Designing a minibinder against methylated-DNA--protein-cysteine methyltransferase

The surface this binder covers runs from the target's N-terminal segment, across a group of strands and loops, to neighbouring helices. It mixes hydrophobic side chains with acidic and basic ones.

Target sequence: MIAAMPQLAFNSPIGPLALFEADGAIVAVDWGFLPENDETPLLLKARDQLEEYFDGKRTTFDLPLAPHGTAFQQKVWAALARIPFGQTKSYGELAEELGTAARALGGACGRNPIPVIIPCHRVLAANGAMGGYSGIDGIETKEFLLRHEGVPVK

Starting binder, a helical design of 88 residues: SEAARIVEDFLANRGEYRALVERSDPDEEAYRRLERMIEERLGEVDYEDLARELLRAMQRAASRGESLDFQFLLLAYRIAKRAYERSQ

This is the structural model for those sequences.
Amino acid sequence: MIAAMPQLAFNSPIGPLALFEADGAIVAVDWGFLPENDETPLLLKARDQLEEYFDGKRTTFDLPLAPHGTAFQQKVWAALARIPFGQTKSYGELAEELGTAARALGGACGRNPIPVIIPCHRVLAANGAMGGYSGIDGIETKEFLLRHEGVPVK
Amino acid sequence: SEAARIVEDFLANRGEYRALVERSDPDEEAYRRLERMIEERLGEVDYEDLARELLRAMQRAASRGESLDFQFLLLAYRIAKRAYERSQ
């Protein structure tokens, strides 16, 4: 029987966050508490960096990530990861950069397994409108993250 | 275990839900079918047992590079948690 994935939950300004590790990398972030918590060195490091991010002391993450997805999804998530703290891009801009349709890009963004660390919240609809966010608490979480990063939220 | 069997049943039927993890467009009908199936199973087993077995399956999928299975299981995990929280 294979062991359950190592996991660690902690409180954050956007509610409880849960971190998941596999094979030495972060593979998912989700919302909510967990029945069991594991204090592996990687999970503790990831928690500390997220706490620093929410405290305004960190703008980039230094963590091994392994987001599982199709080649297209991974291409999109890599492009999201290049959007700096406090900056945004439109769905149209990213779609053009990647040679794809904005709808396909939006779908890949919504399937981001490592939200916050892979910054899908930094993608906006035309004219800076919020657009969608498929995480728990959806648009409210996106608005919080953008305000935290100093981005005007309309 | 009963939870483990349920997760294996989810995986056996994952082809029906492939669009939910692969496609850009929402498939609201498929999502609701998956949601109903998970809610029925939460009436049969404890949420914590089901969550634990989903996490074991996710670890297996991650270690094997089975990325679509991983995404499906993560989706199922999130649906189960949301359904459990609504029942509290």

All structures and binding effects here are computed predictions, which may be plausible but have not been measured.

The binder's third helix lies against target Ile2, Met5 and Phe20, its fourth against Val27, Asp30 and His68, and the end of its first helix and the following loop reach Arg103 and Arg111. Each round mutates the incumbent, the best design so far, and is judged against it.

Q: What do Q71A and R78N do to the starting design?

A: They are predicted to destabilize the complex. Binder Gln71 hydrogen-bonds to target Gln73 and the His68 backbone, whereas alanine makes no steady contact. Binder Arg78 forms a salt bridge with target Asp30 and bonds to the Val29 backbone; the shorter, neutral asparagine only hydrogen-bonds to Asp30. Either loss could be responsible, and both mutations are dropped.

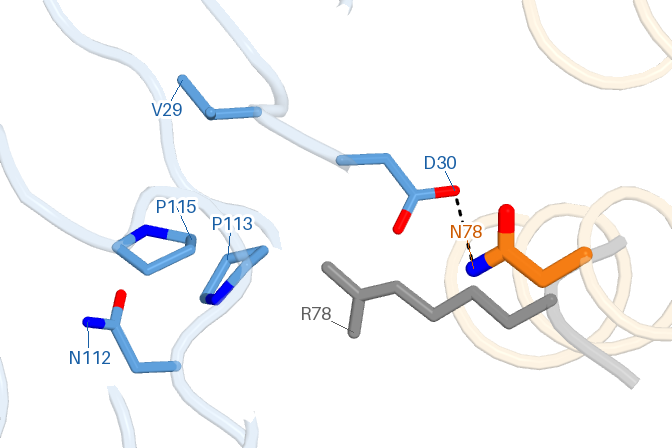
R78N near target Val29 and Asp30, with the old side chain gray, the new one orange and target residues blue. These views use one predicted model apiece and draw its polar contacts as dashes; only those that persist from model to model count as bonds in the text.

Q: How do V21W and R23K fare?

A: The predicted effect is neutral, so the incumbent stays. Binder position 21 trades a backbone hydrogen bond to target Gln73 for one to Arg111, and position 23 keeps its own to Arg111. Bonding through the backbone may explain the tolerance.

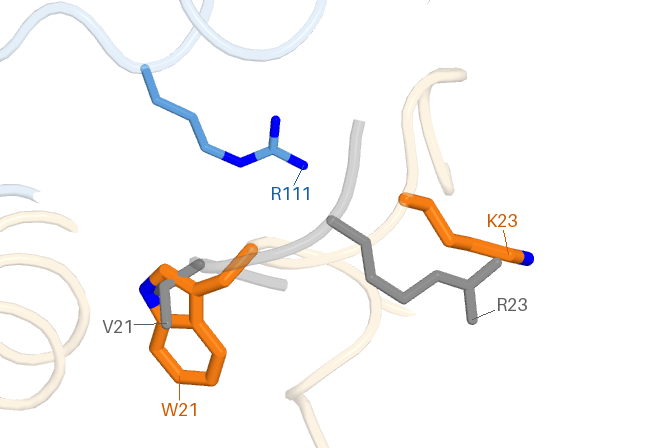
V21W and R23K beside target Arg111.

Q: What follows from F70L?

A: Predicted stability hardly changes, and the mutation is not kept. Binder Phe70 rests against target Val27 and His68, while leucine retains only His68. A smaller hydrophobic side chain seems adequate here.

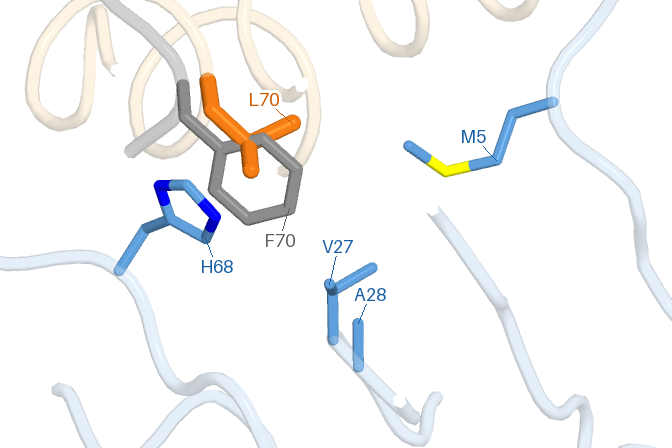
F70L with target Met5, Val27, Ala28 and His68.

Q: What happens with L55A?

A: Its predicted effect is also neutral, and leucine stays. Binder Leu55 leans on target Phe20; alanine loses that contact but forms a backbone hydrogen bond with Met5. Either this compensates or the leucine contributes little.

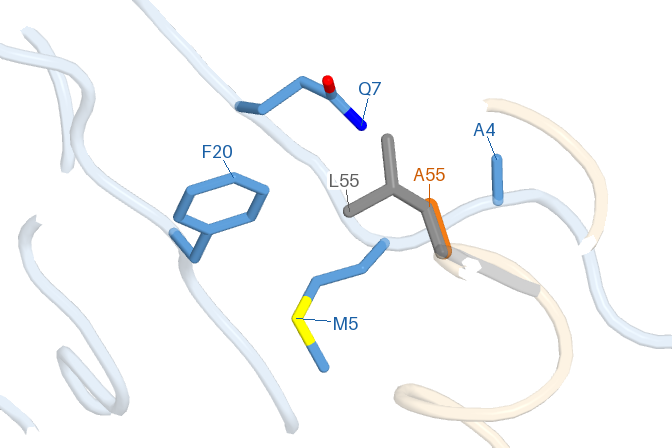
L55A with target Ala4, Met5, Gln7 and Phe20.

Q: How does K81N compare?

A: It is predicted to leave the complex about as stable, and is set aside. Asparagine preserves binder Lys81's hydrogen bond to the target Trp31 backbone but gives up its salt bridge with Asp30. That charge pair may be dispensable while binder Arg78 also engages Asp30.

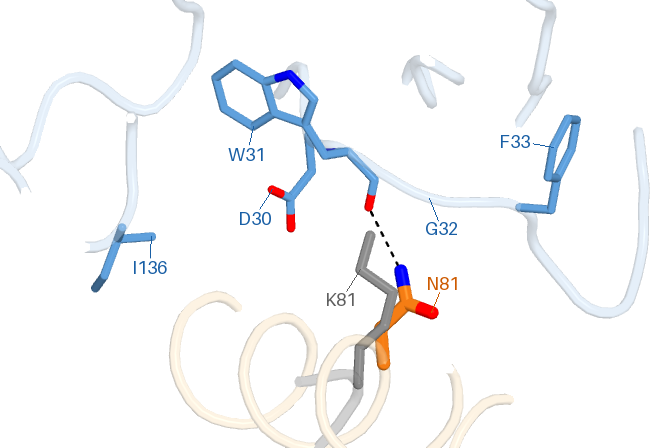
K81N near target Asp30 and Trp31.

Q: What does L20Y do?

A: The predicted effect is negligible, so the starting design remains the incumbent. Binder Tyr20 keeps leucine's backbone hydrogen bond to target Arg111 and also lies against that residue. Aromatic rings often pair well with arginine, but this added contact brings no evident gain.

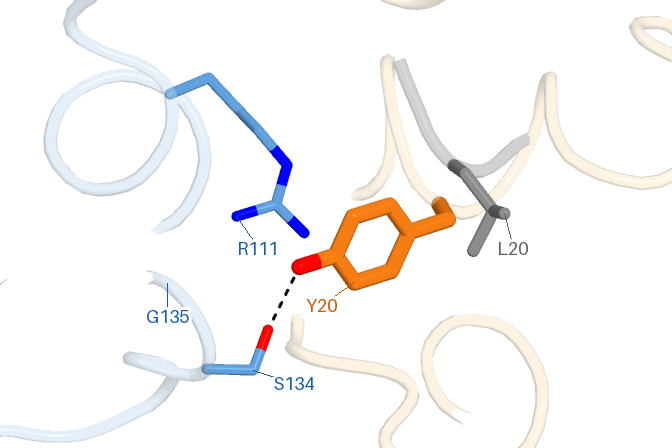
L20Y with target Arg111, Ser134 and Gly135.

Q: What comes of E22Q with F70W?

A: The predicted effect is strongly negative, and both are discarded. Binder position 22 only grazes target Arg111, before and after. Trp70 keeps the contacts with target Val27 and His68 and adds Pro113, but the binder's third helix loses contacts with Ile2, Met5 and Asp23. The larger ring may pry that helix away, though this round cannot separate the mutations.

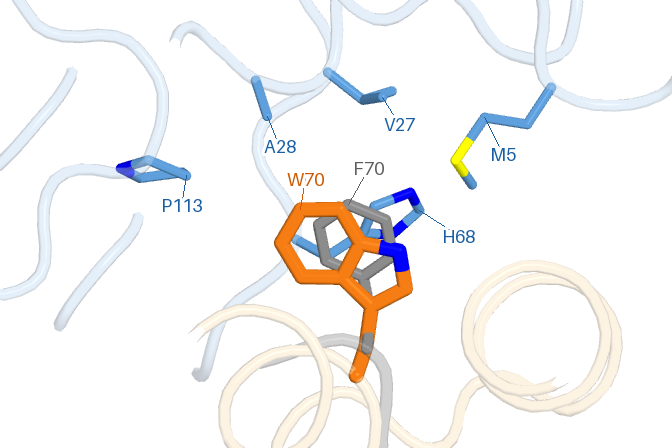
F70W with target Val27, His68 and Pro113.

Q: How do N13R and L55F fare?

A: They are predicted to stabilize the complex, and both join the incumbent. Binder position 13 has no steady target contact in either form. Where Leu55 meets just target Phe20, phenylalanine also reaches Ala4, Gln7, Leu34 and Pro35. Better filling of this largely hydrophobic patch is the likelier cause, despite the loss of binder Gln71's bond to target Gln73.

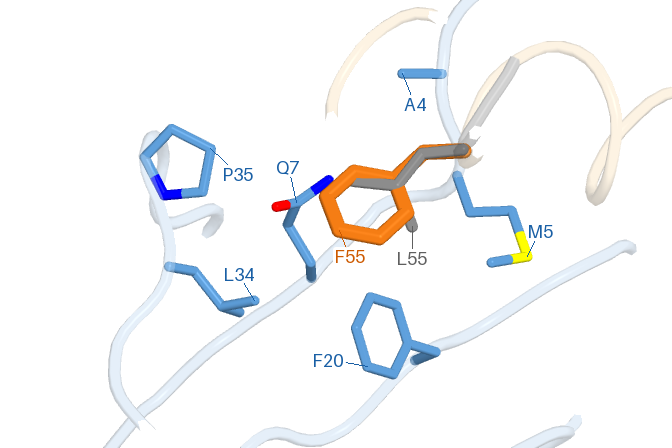
L55F among target Ala4, Gln7, Phe20, Leu34 and Pro35.

Q: What is the result of E22L with F55K?

A: The pair has a negative predicted effect and is dropped. Binder position 22 stays at the fringe, brushing target Thr70. Lys55 touches target Met5 and hydrogen-bonds to Gln7, but abandons the ring's contacts with Ala4, Phe20, Leu34 and Pro35. A charged side chain probably suits this patch poorly, although E22L may contribute.

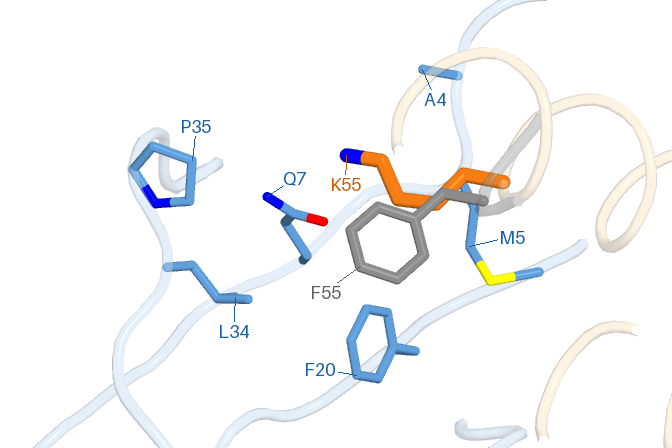
F55K with target Met5, Gln7 and Phe20.

Q: What about I79T?

A: The predicted effect is positive, and Thr79 is carried forward. Neither side chain steadily touches the target, so direct contacts do not explain the gain. Elsewhere, binder Glu28 forms a salt bridge with target Arg111 and binder Tyr31 settles against the same arginine, while Phe55 loses target Leu34. The smaller, polar threonine may subtly alter how the binder's helices sit.

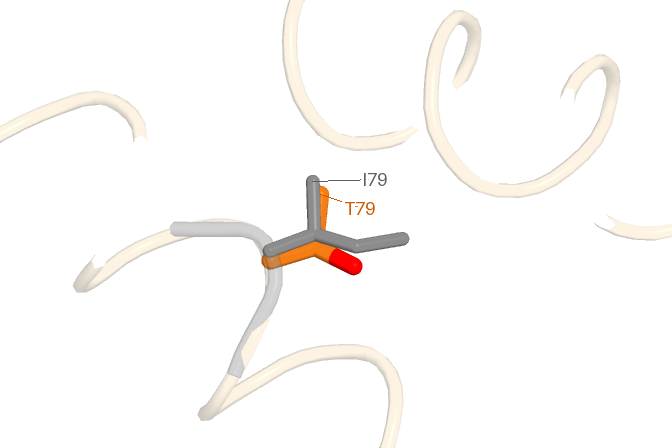
I79T, with no target residue close enough to be drawn.

Q: What do A4E and Q59L do?

A: They are predicted to destabilize the complex greatly, and neither is kept. Binder position 4 makes no steady contact either way. Gln59 lies against target Ile2 and Met5, whereas leucine meets Met5 and Phe20. The binder shifts, loosening its third helix from the target's N-terminal segment and bringing binder Glu85 near the like-charged target Asp137. Leucine may draw the helix out of place, but A4E cannot be excluded.

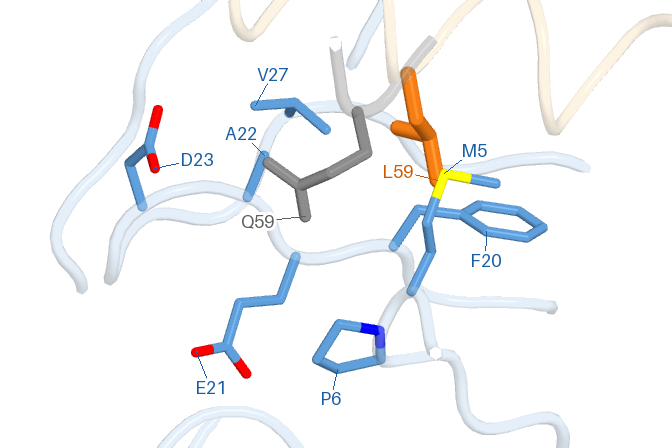
Q59L with target Met5, Phe20 and Asp23.

Q: How do V21I and R78K compare with the incumbent?

A: Together they are predicted to stabilize the complex, and both are adopted. Binder Val21 rests on target Thr70, which isoleucine only skims. Lys78 stays against target Asp30 but lacks arginine's salt bridge and its hydrogen bonds to the Val29 and Pro113 backbones. These losses do not explain a gain. New contacts elsewhere might, including binder Ser24 with target Phe72 and binder Leu68 with target Thr70.

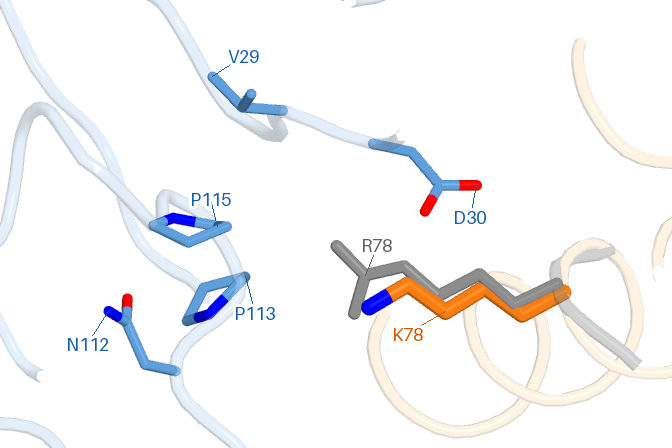
R78K near target Val29, Asp30 and Pro113.

Q: What happens with D25K and F55Y?

A: The predicted effect is severely negative, and the incumbent stands. The mutant cannot be placed reliably on the target, so its contacts are unknown. Binder Asp25 forms a salt bridge with target Arg103, which lysine would be expected to repel, and Tyr55 would add a hydroxyl to the patch around target Phe20. Either could be the cause.

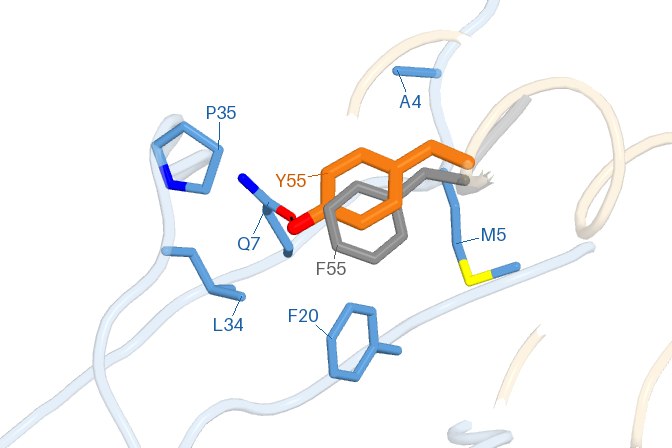
F55Y with target Ala4, Gln7 and Phe20.

Q: What follows from the reversions F55L and K78R?

A: The predicted effect is about neutral, so Phe55 and Lys78 remain. Binder Leu55 keeps target Phe20 but loses Ala4 and Gln7, while Arg78 recovers the Asp30 salt bridge and its backbone hydrogen bonds. The changes may offset each other, or both may be small.

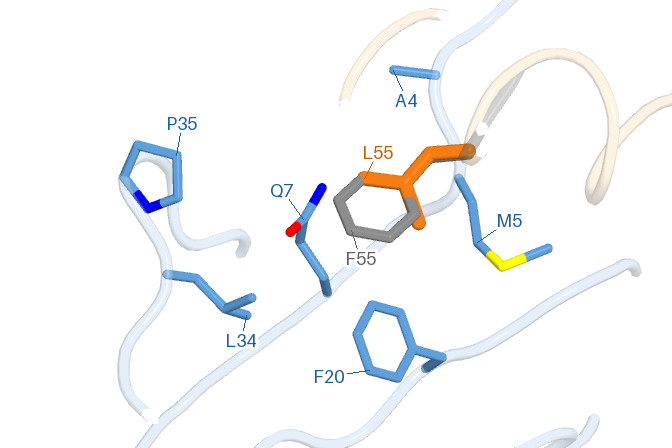
F55L with target Ala4, Gln7 and Phe20.

Q: What does F70W do alone?

A: It is predicted to destabilize the complex severely, and is discarded. Binder Phe70 now touches target Met5, Val27 and His68; tryptophan loses Met5. The binder shifts, breaking its loop's contacts with target Phe72 and Arg103 and placing binder Glu48 near the like-charged target Glu36. Since leucine is tolerated here, excess bulk is the likely problem, and could also account for the earlier result with E22Q.

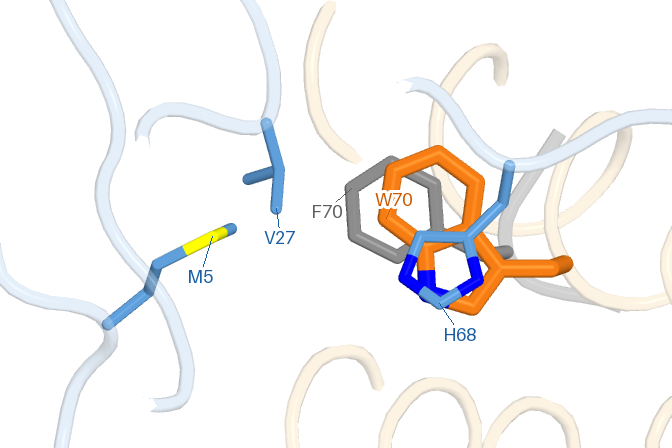
F70W with target Met5, Val27 and His68.

The best design overall carries N13R, V21I, L55F, R78K and I79T. It has a confidently modelled interface and is predicted to form a much more stable complex than the starting binder.

Final sequence: SEAARIVEDFLARRGEYRALIERSDPDEEAYRRLERMIEERLGEVDYEDLARELFRAMQRAASRGESLDFQFLLLAYKTAKRAYERSQ

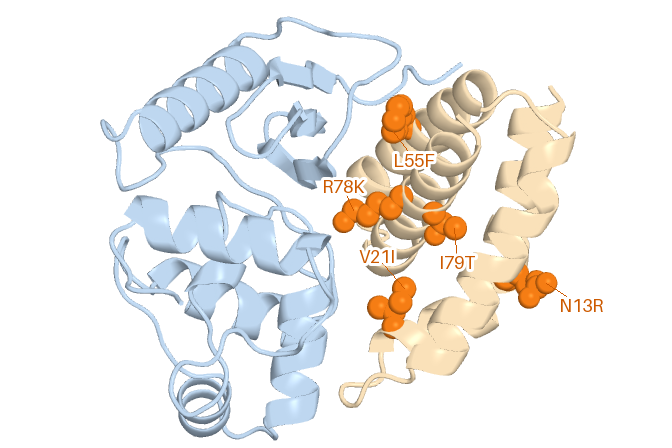
The final complex, with the target pale blue, the binder pale orange and the side chains that differ from the start as orange spheres.

The predictions favor a binder whose third and fourth helices fit closely against the target's N-terminal segment and strands. Binder position 70 needs a moderately sized hydrophobic side chain, phenylalanine or leucine, against target His68; tryptophan should be avoided. At position 55, beside target Phe20, phenylalanine makes the broadest contact, though leucine and alanine are tolerated.

Among polar residues, the predictions favor keeping binder Gln59 by target Ile2 and Met5, Gln71 by His68 and Gln73, and lysine or arginine at position 78 by Asp30. Acidic binder residues at 25 and 28 complement target Arg103 and Arg111, and threonine is preferred at 79, apparently for indirect reasons. Lysine at 25 or 55, tyrosine at 55, leucine at 59, alanine at 71 and asparagine at 78 all call for caution, although each appears only alongside another mutation.